The target was large ribosomal subunit protein bL21 from Ehrlichia canis.

Target sequence: MFAVVETGGKQYKVKEQDVIRIEKLNASVGEEVTLSNVIALTDVNNNIVFTQSATVTASVLEQCRNDKIIIFKKKRRKNYRRKNGHRQYMTVLRVIKINNME

Starting minibinder sequence: HYNIEGMTKAELRRLIRTYIRQIRVLTQIIIMLREDLRDARQDLRENPEDAREIRQEIREIIQEIKITKQQKKDTKQDLKDAKRKLRNL

Predicted structure:
Amino acid sequence: MFAVVETGGKQYKVKEQDVIRIEKLNASVGEEVTLSNVIALTDVNNNIVFTQSATVTASVLEQCRNDKIIIFKKKRRKNYRRKNGHRQYMTVLRVIKINNME
Amino acid sequence: HYNIEGMTKAELRRLIRTYIRQIRVLTQIIIMLREDLRDARQDLRENPEDAREIRQEIREIIQEIKITKQQKKDTKQDLKDAKRKLRNL
């Protein structure tokens, strides 16, 4: 089961226990936050449902600044590259729960 | 999804925009799933001791891609039908 969350103009495919890096949220490390802009999720048959009533609960792992580096989530080949140095503040979250109200 | 008989032009235009947005999201989901599949296949090569679990993950990703591709195809057909209806009003 996964959901697609939109935040900071970007879409993220998430499932429970995923770690994601998103545009900065004003929250403290260890705080639970709710992402309310869930644009799609899977139903029991793995069909994509477009909904506005779902939310994602996550905890804040880290508040950091993007230094144009690093895929946090998976091992990469030697061909991994950096972007030019656009500075952006980022929040690292662990997904706790996908809440589907309908 | 929607019964388009009896819709006004404004309703049809709104539905068309909705289908376009849904196709865009479905396309992005397929891209993310293909990326997950590539990573899972690499994990299988690097971690043969976990092969049973990784092969199961691969099968699940492949099935999710199939389902999502079919849904995208169906939504594209719905979009074509809505555009045809709008043109004929």

All structures and binding outcomes here were computed, and none was measured.

## Mutant 1

In the starting binder, M32 lay against target K13, while E46 had no steady partner. The mutant was M32->Y/E46->Y; predicted target binding was greatly diminished. No reliable pose emerged to show which tyrosine was responsible, and the starting design remained the incumbent.

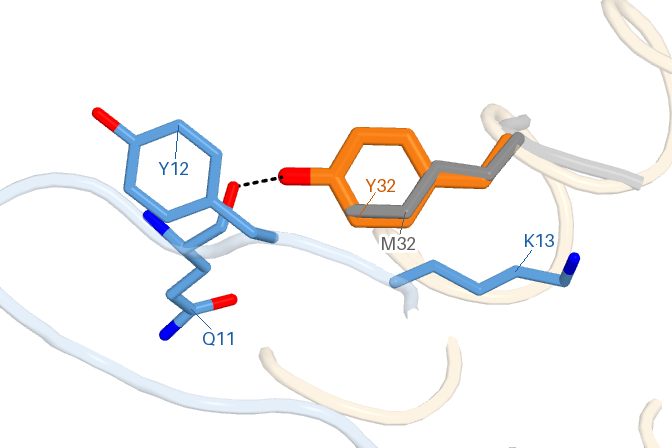
M32->Y beside target Q11, Y12 and K13, with the old side chain gray, the new one orange and target residues blue. In every panel, a dashed line is a polar contact in that particular model; only those that persist from model to model count as bonds in the text.

## Mutant 2

The change was Q22->R/Q28->N/T68->V. Binder Q22 had rested on target F50, while Q28 and T68 only grazed target Q11 and I48, respectively. The predicted hold on the target was tighter, and this became the incumbent.

R22 stayed on target F50, N28 hydrogen-bonded to target Q11, and V68 packed against target I48. Binder E64 also gained contact with target N46. The shorter amide may have suited the hydrogen bond, and valine its nonpolar neighbour, but no edit was tested alone.

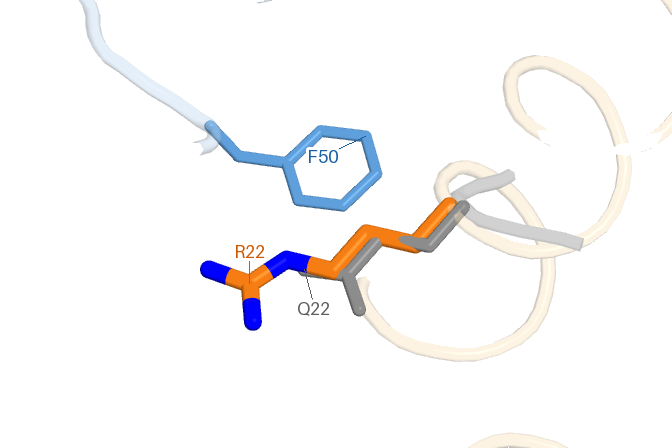
Q22->R beside target F50.

## Mutant 3

Binder V25 sat against target I39 and F50, and binder E64 against target F2 and N46. With V25->D/E64->M introduced, the predicted verdict was slight impairment, so the incumbent stood.

Both positions kept their partners, and D25 added a hydrogen bond to target Q11. Contact with target N47 passed from binder I67 to Q71. The cost of placing a charge against hydrophobic side chains may have outweighed the new bond.

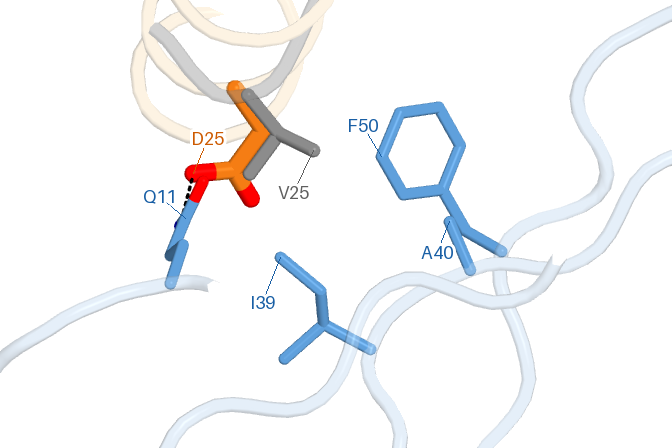
V25->D among target Q11, I39, A40 and F50.

## Mutant 4

Binder L26 touched target I48 and F50, and M32 touched target K13. The L26->F/M32->F mutant was expected to bind less avidly than the incumbent and was dropped.

F26 kept the same partners, while F32 spread across target Q11, Y12 and K13. Salt bridges formed from binder E35 to target R81 and K83, and from binder D36 to target R81, but binder E64 lost target F2 and N46. The two rings together may have shifted the binder at the expense of its second helix.

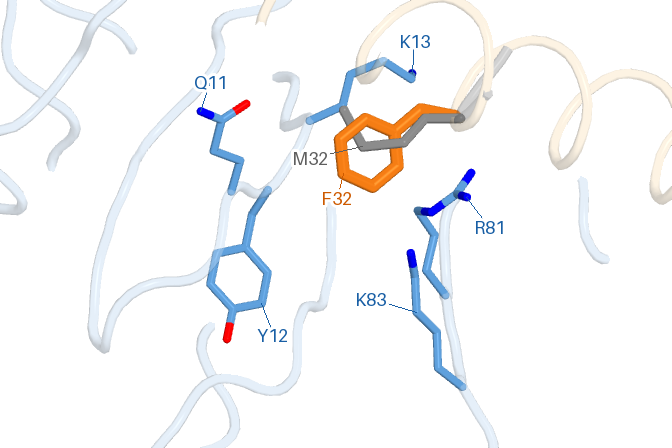
M32->F near target Q11, Y12, K13, R81 and K83, with the old binder overlaid on the new pose.

## Mutant 5

On the binder's first helix, V25 contacted target I39 and F50, N28 hydrogen-bonded to target Q11, and M32 met target K13. The V25->K/N28->L/M32->N variant's predicted affinity decreased sharply, and it was discarded.

The binder could not be placed with confidence. Making two hydrophobic contact residues polar while removing a hydrogen-bonding amide plausibly mismatched this helix with the target's strands.

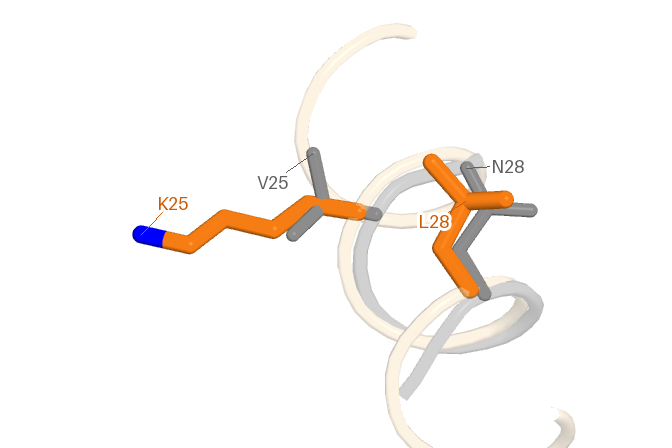
V25->K/N28->L, with the old binder overlaid on the new pose and no target residue near enough to draw.

## Mutant 6

Binder M32 leaned on target K13 and E64 on target F2 and N46, while D74 had no lasting contact. For M32->F/E64->Q/D74->E, modelled binding improved slightly, and all three edits were carried forward.

F32 covered target Q11, Y12 and K13. Q64 kept target F2 and hydrogen-bonded to the backbone of target N46, while E74 stayed free. Either the broader ring or the new bond could have helped. Unlike in mutant 4, position 64 remained engaged.

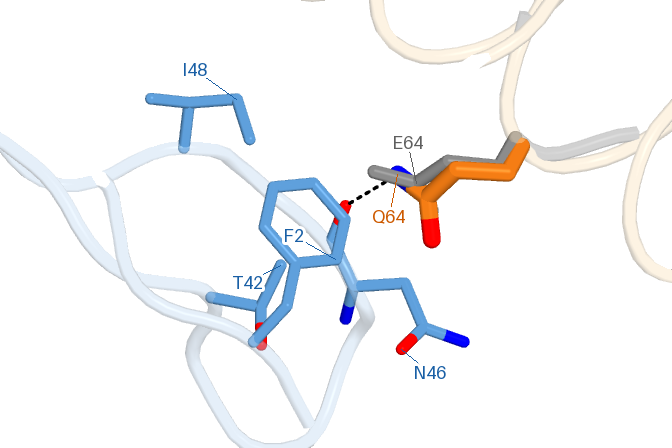
E64->Q among target F2, T42, N46 and I48.

## Mutant 7

Binder R22 touched target F50, F32 spanned target Q11 to K13, and the binder's loop residue D50 had no stable partner. The mutant was R22->N/F32->W/D50->E; predicted binding was roughly preserved, and the incumbent stayed.

N22 retained target F50, E50 remained free, and W32 traded target Y12 for V4. Binder V25 switched from target I39 to V4, and N28 lost its bond to target Q11. Gains and losses may have cancelled.

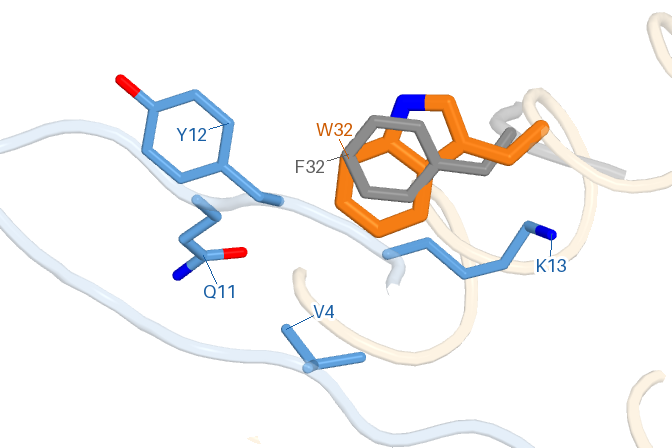
F32->W beside target V4, Q11, Y12 and K13.

## Mutant 8

The change was R22->L/L26->V/I67->S. Binder R22 had met target F50, L26 target I48 and F50, and I67 target N46 and N47. The predicted hold was far looser, and the edits were rejected.

No dependable pose was found. Shortening side chains at 26 and 67 may have stripped packing from both helices at once, although an effect of L22 could not be excluded.

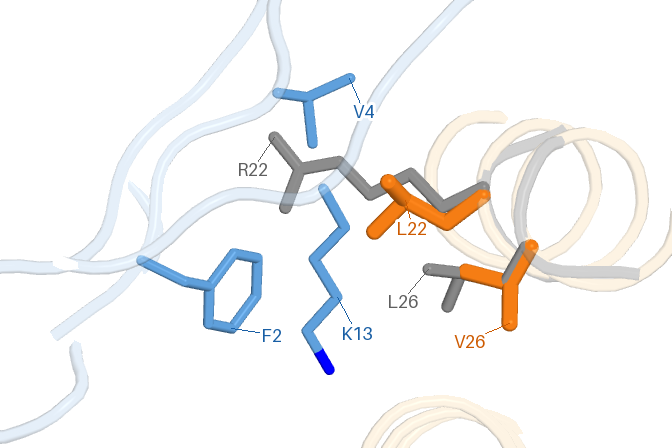
R22->L/L26->V with target F2, V4 and K13, the old binder overlaid on the new pose.

## Mutant 9

Binder V25 lay on target I39 and F50 and F32 on target Q11 to K13, while T75 lacked a steady contact. With V25->L/F32->W/T75->E introduced, the computed verdict was essentially no change, leaving the incumbent in place.

L25 kept valine's partners, and E75 brushed target F50. W32 again exchanged target Y12 for V4, and binder N28 again lost its hydrogen bond. The extra bulk seemed to fit without a net benefit.

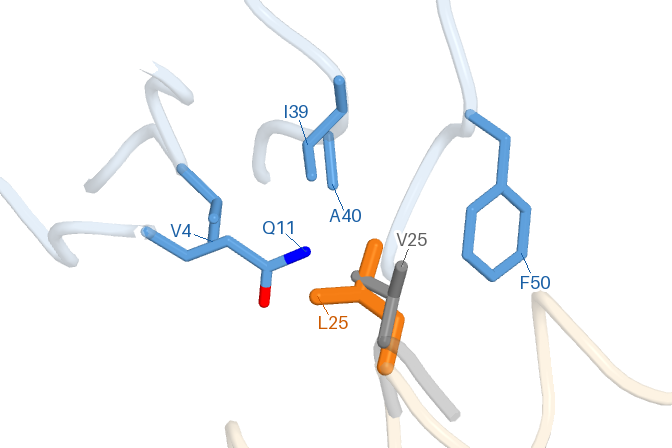
V25->L among target V4, Q11, I39, A40 and F50.

## Mutant 10

Binder L26 packed against target I48 and F50, whereas H1 and T18 had no regular partners. The H1->S/T18->I/L26->F mutant was expected to bind slightly more avidly than the incumbent and replaced it.

F26 held the same two residues, and S1 and I18 gained none. An aromatic ring may have suited this hydrophobic patch, but it was not tested alone, and mutant 4 suggested that its value depended on the surrounding sequence.

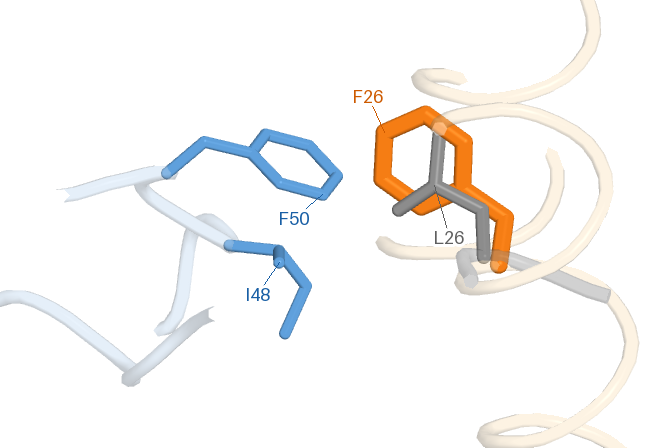
L26->F beside target I48 and F50.

## Mutant 11

Neither R24 nor E35, both on the binder's first helix, touched the target consistently. The R24->Q/E35->Q variant's predicted affinity increased slightly, making it the incumbent. Neither glutamine found a steady partner, so the contacts did not explain the gain.

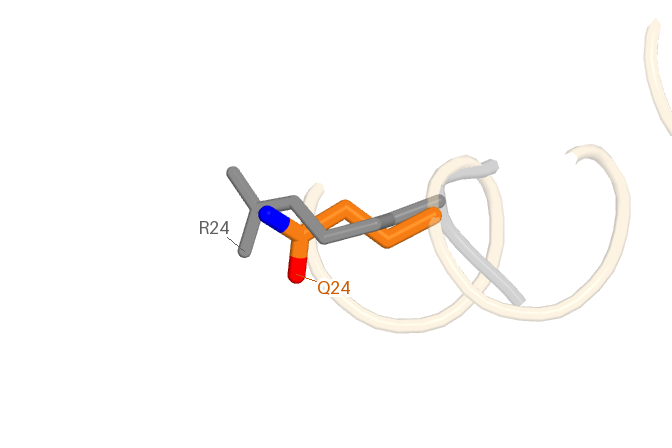
R24->Q, with no target residue near enough to draw.

## Mutant 12

Binder R22 rested on target F50, and L33 skimmed target F2 and K13. Binder Q71 packed against target N47 and I48 and hydrogen-bonded to the latter's backbone. For R22->F/L33->Y/Q71->H, modelled binding deteriorated severely, and the incumbent was kept.

The pose was too uncertain to interpret. Histidine may have broken the backbone bond, or the rings at 22 and 33 may have crowded the interface.

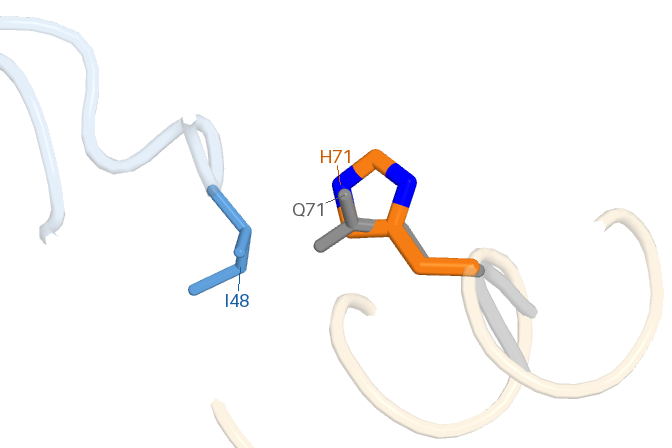
Q71->H near target I48, with the old binder overlaid on the new pose.

## Mutant 13

Binder R14 had no persistent contact, R22 met target F50, and F32 now lay on target Y12 and K13. The mutant was R14->Q/R22->Q/F32->W; predicted binding was largely preserved, and the edits were not adopted.

Q14 stayed free, and Q22 kept target F50, suggesting that this contact needed no charge. W32 added target V4 and Q11, but binder V25 lost target I39, perhaps offsetting the wider coverage.

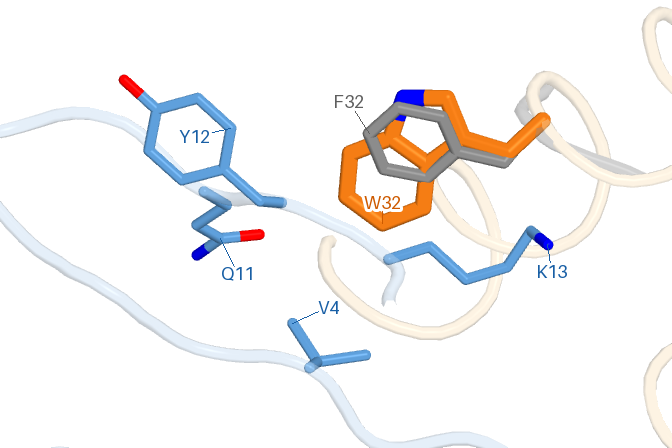
F32->W with target V4, Q11, Y12 and K13.

## Mutant 14

The change was R22->Q/N28->Q/F32->W. Binder R22 had touched target F50, N28 had bonded to target Q11, and F32 had covered target Y12 and K13. The predicted hold was neither appreciably tighter nor looser, so the incumbent remained.

Q22 kept target F50 and W32 added target V4 and Q11, but Q28 only grazed target Q11 and binder V25 lost target I39. Binder D39 formed salt bridges with target R76 and R77, and binder Q42 met target R76. As in mutant 4, extra salt bridges came with no net gain, possibly because water competes well for exposed charges.

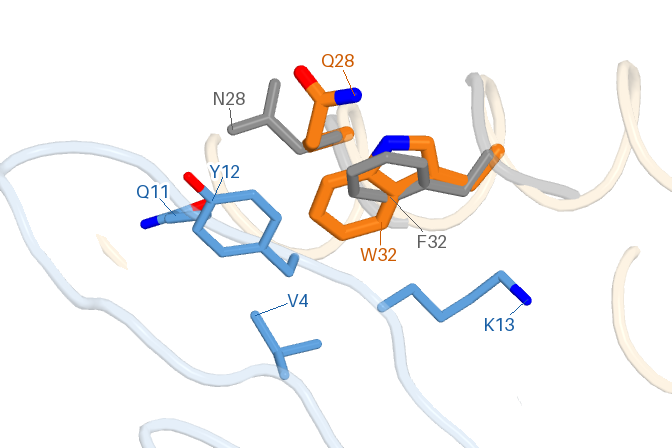
F32->W/N28->Q beside target V4, Q11, Y12 and K13.

## Mutant 15

Binder K9, L15 and E60 all lacked steady target contacts. With K9->R/L15->V/E60->D introduced, the predicted verdict was no real change, and the incumbent stood. The replacements also stayed off the interface, which probably explained why these conservative edits mattered little.

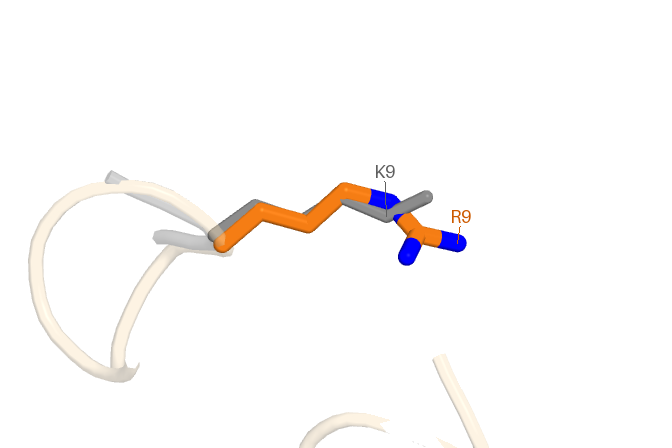
K9->R, with no target residue close enough to show.

## The final design

The best design was mutant 11, which also carried the edits of mutants 2, 6 and 10. It had a confidently modelled interface and was predicted to bind far better than the start.

Final sequence: SYNIEGMTKAELRRLIRIYIRRIQVFTNIIIFLRQDLRDARQDLRENPEDAREIRQEIREIIQQIKIVKQQKKETKQDLKDAKRKLRNL

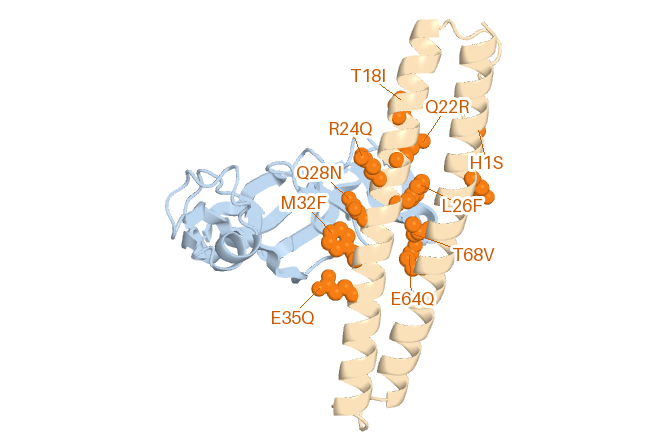
The final complex, with the target pale blue, the binder pale orange and side chains that differ from the start as orange spheres.

## What the predictions favored

The predictions favored a hydrophobic centre on the binder: V25 on target I39 and F50, F26 on target I48 and F50, I29 on target F2, V4 and I48, and V68 on target I48. Beside it, binder I67 lay on target N46 and N47, and F32 on target Y12 and K13. Mutants with tryptophan at 32 did no better. Position 22 reached target F50 with arginine, glutamine or asparagine.

Around that centre, the favored design used amides for hydrogen bonds: binder N28 to target Q11, and binder Q64 and Q71 to the backbone of target N46 and I48, respectively. Binder R21 and D36, never edited, formed salt bridges with target E6 and K13.

The predictions argued against combinations that put a charge at 25, shortened 26 and 67, placed tyrosine or asparagine at 32, or brought rings to 22, 33 and 71 together. Each warning came from grouped edits, so none implicated a single residue. Overall, keeping both helices seated on the target's strands appeared to matter more than adding bulk or outlying salt bridges.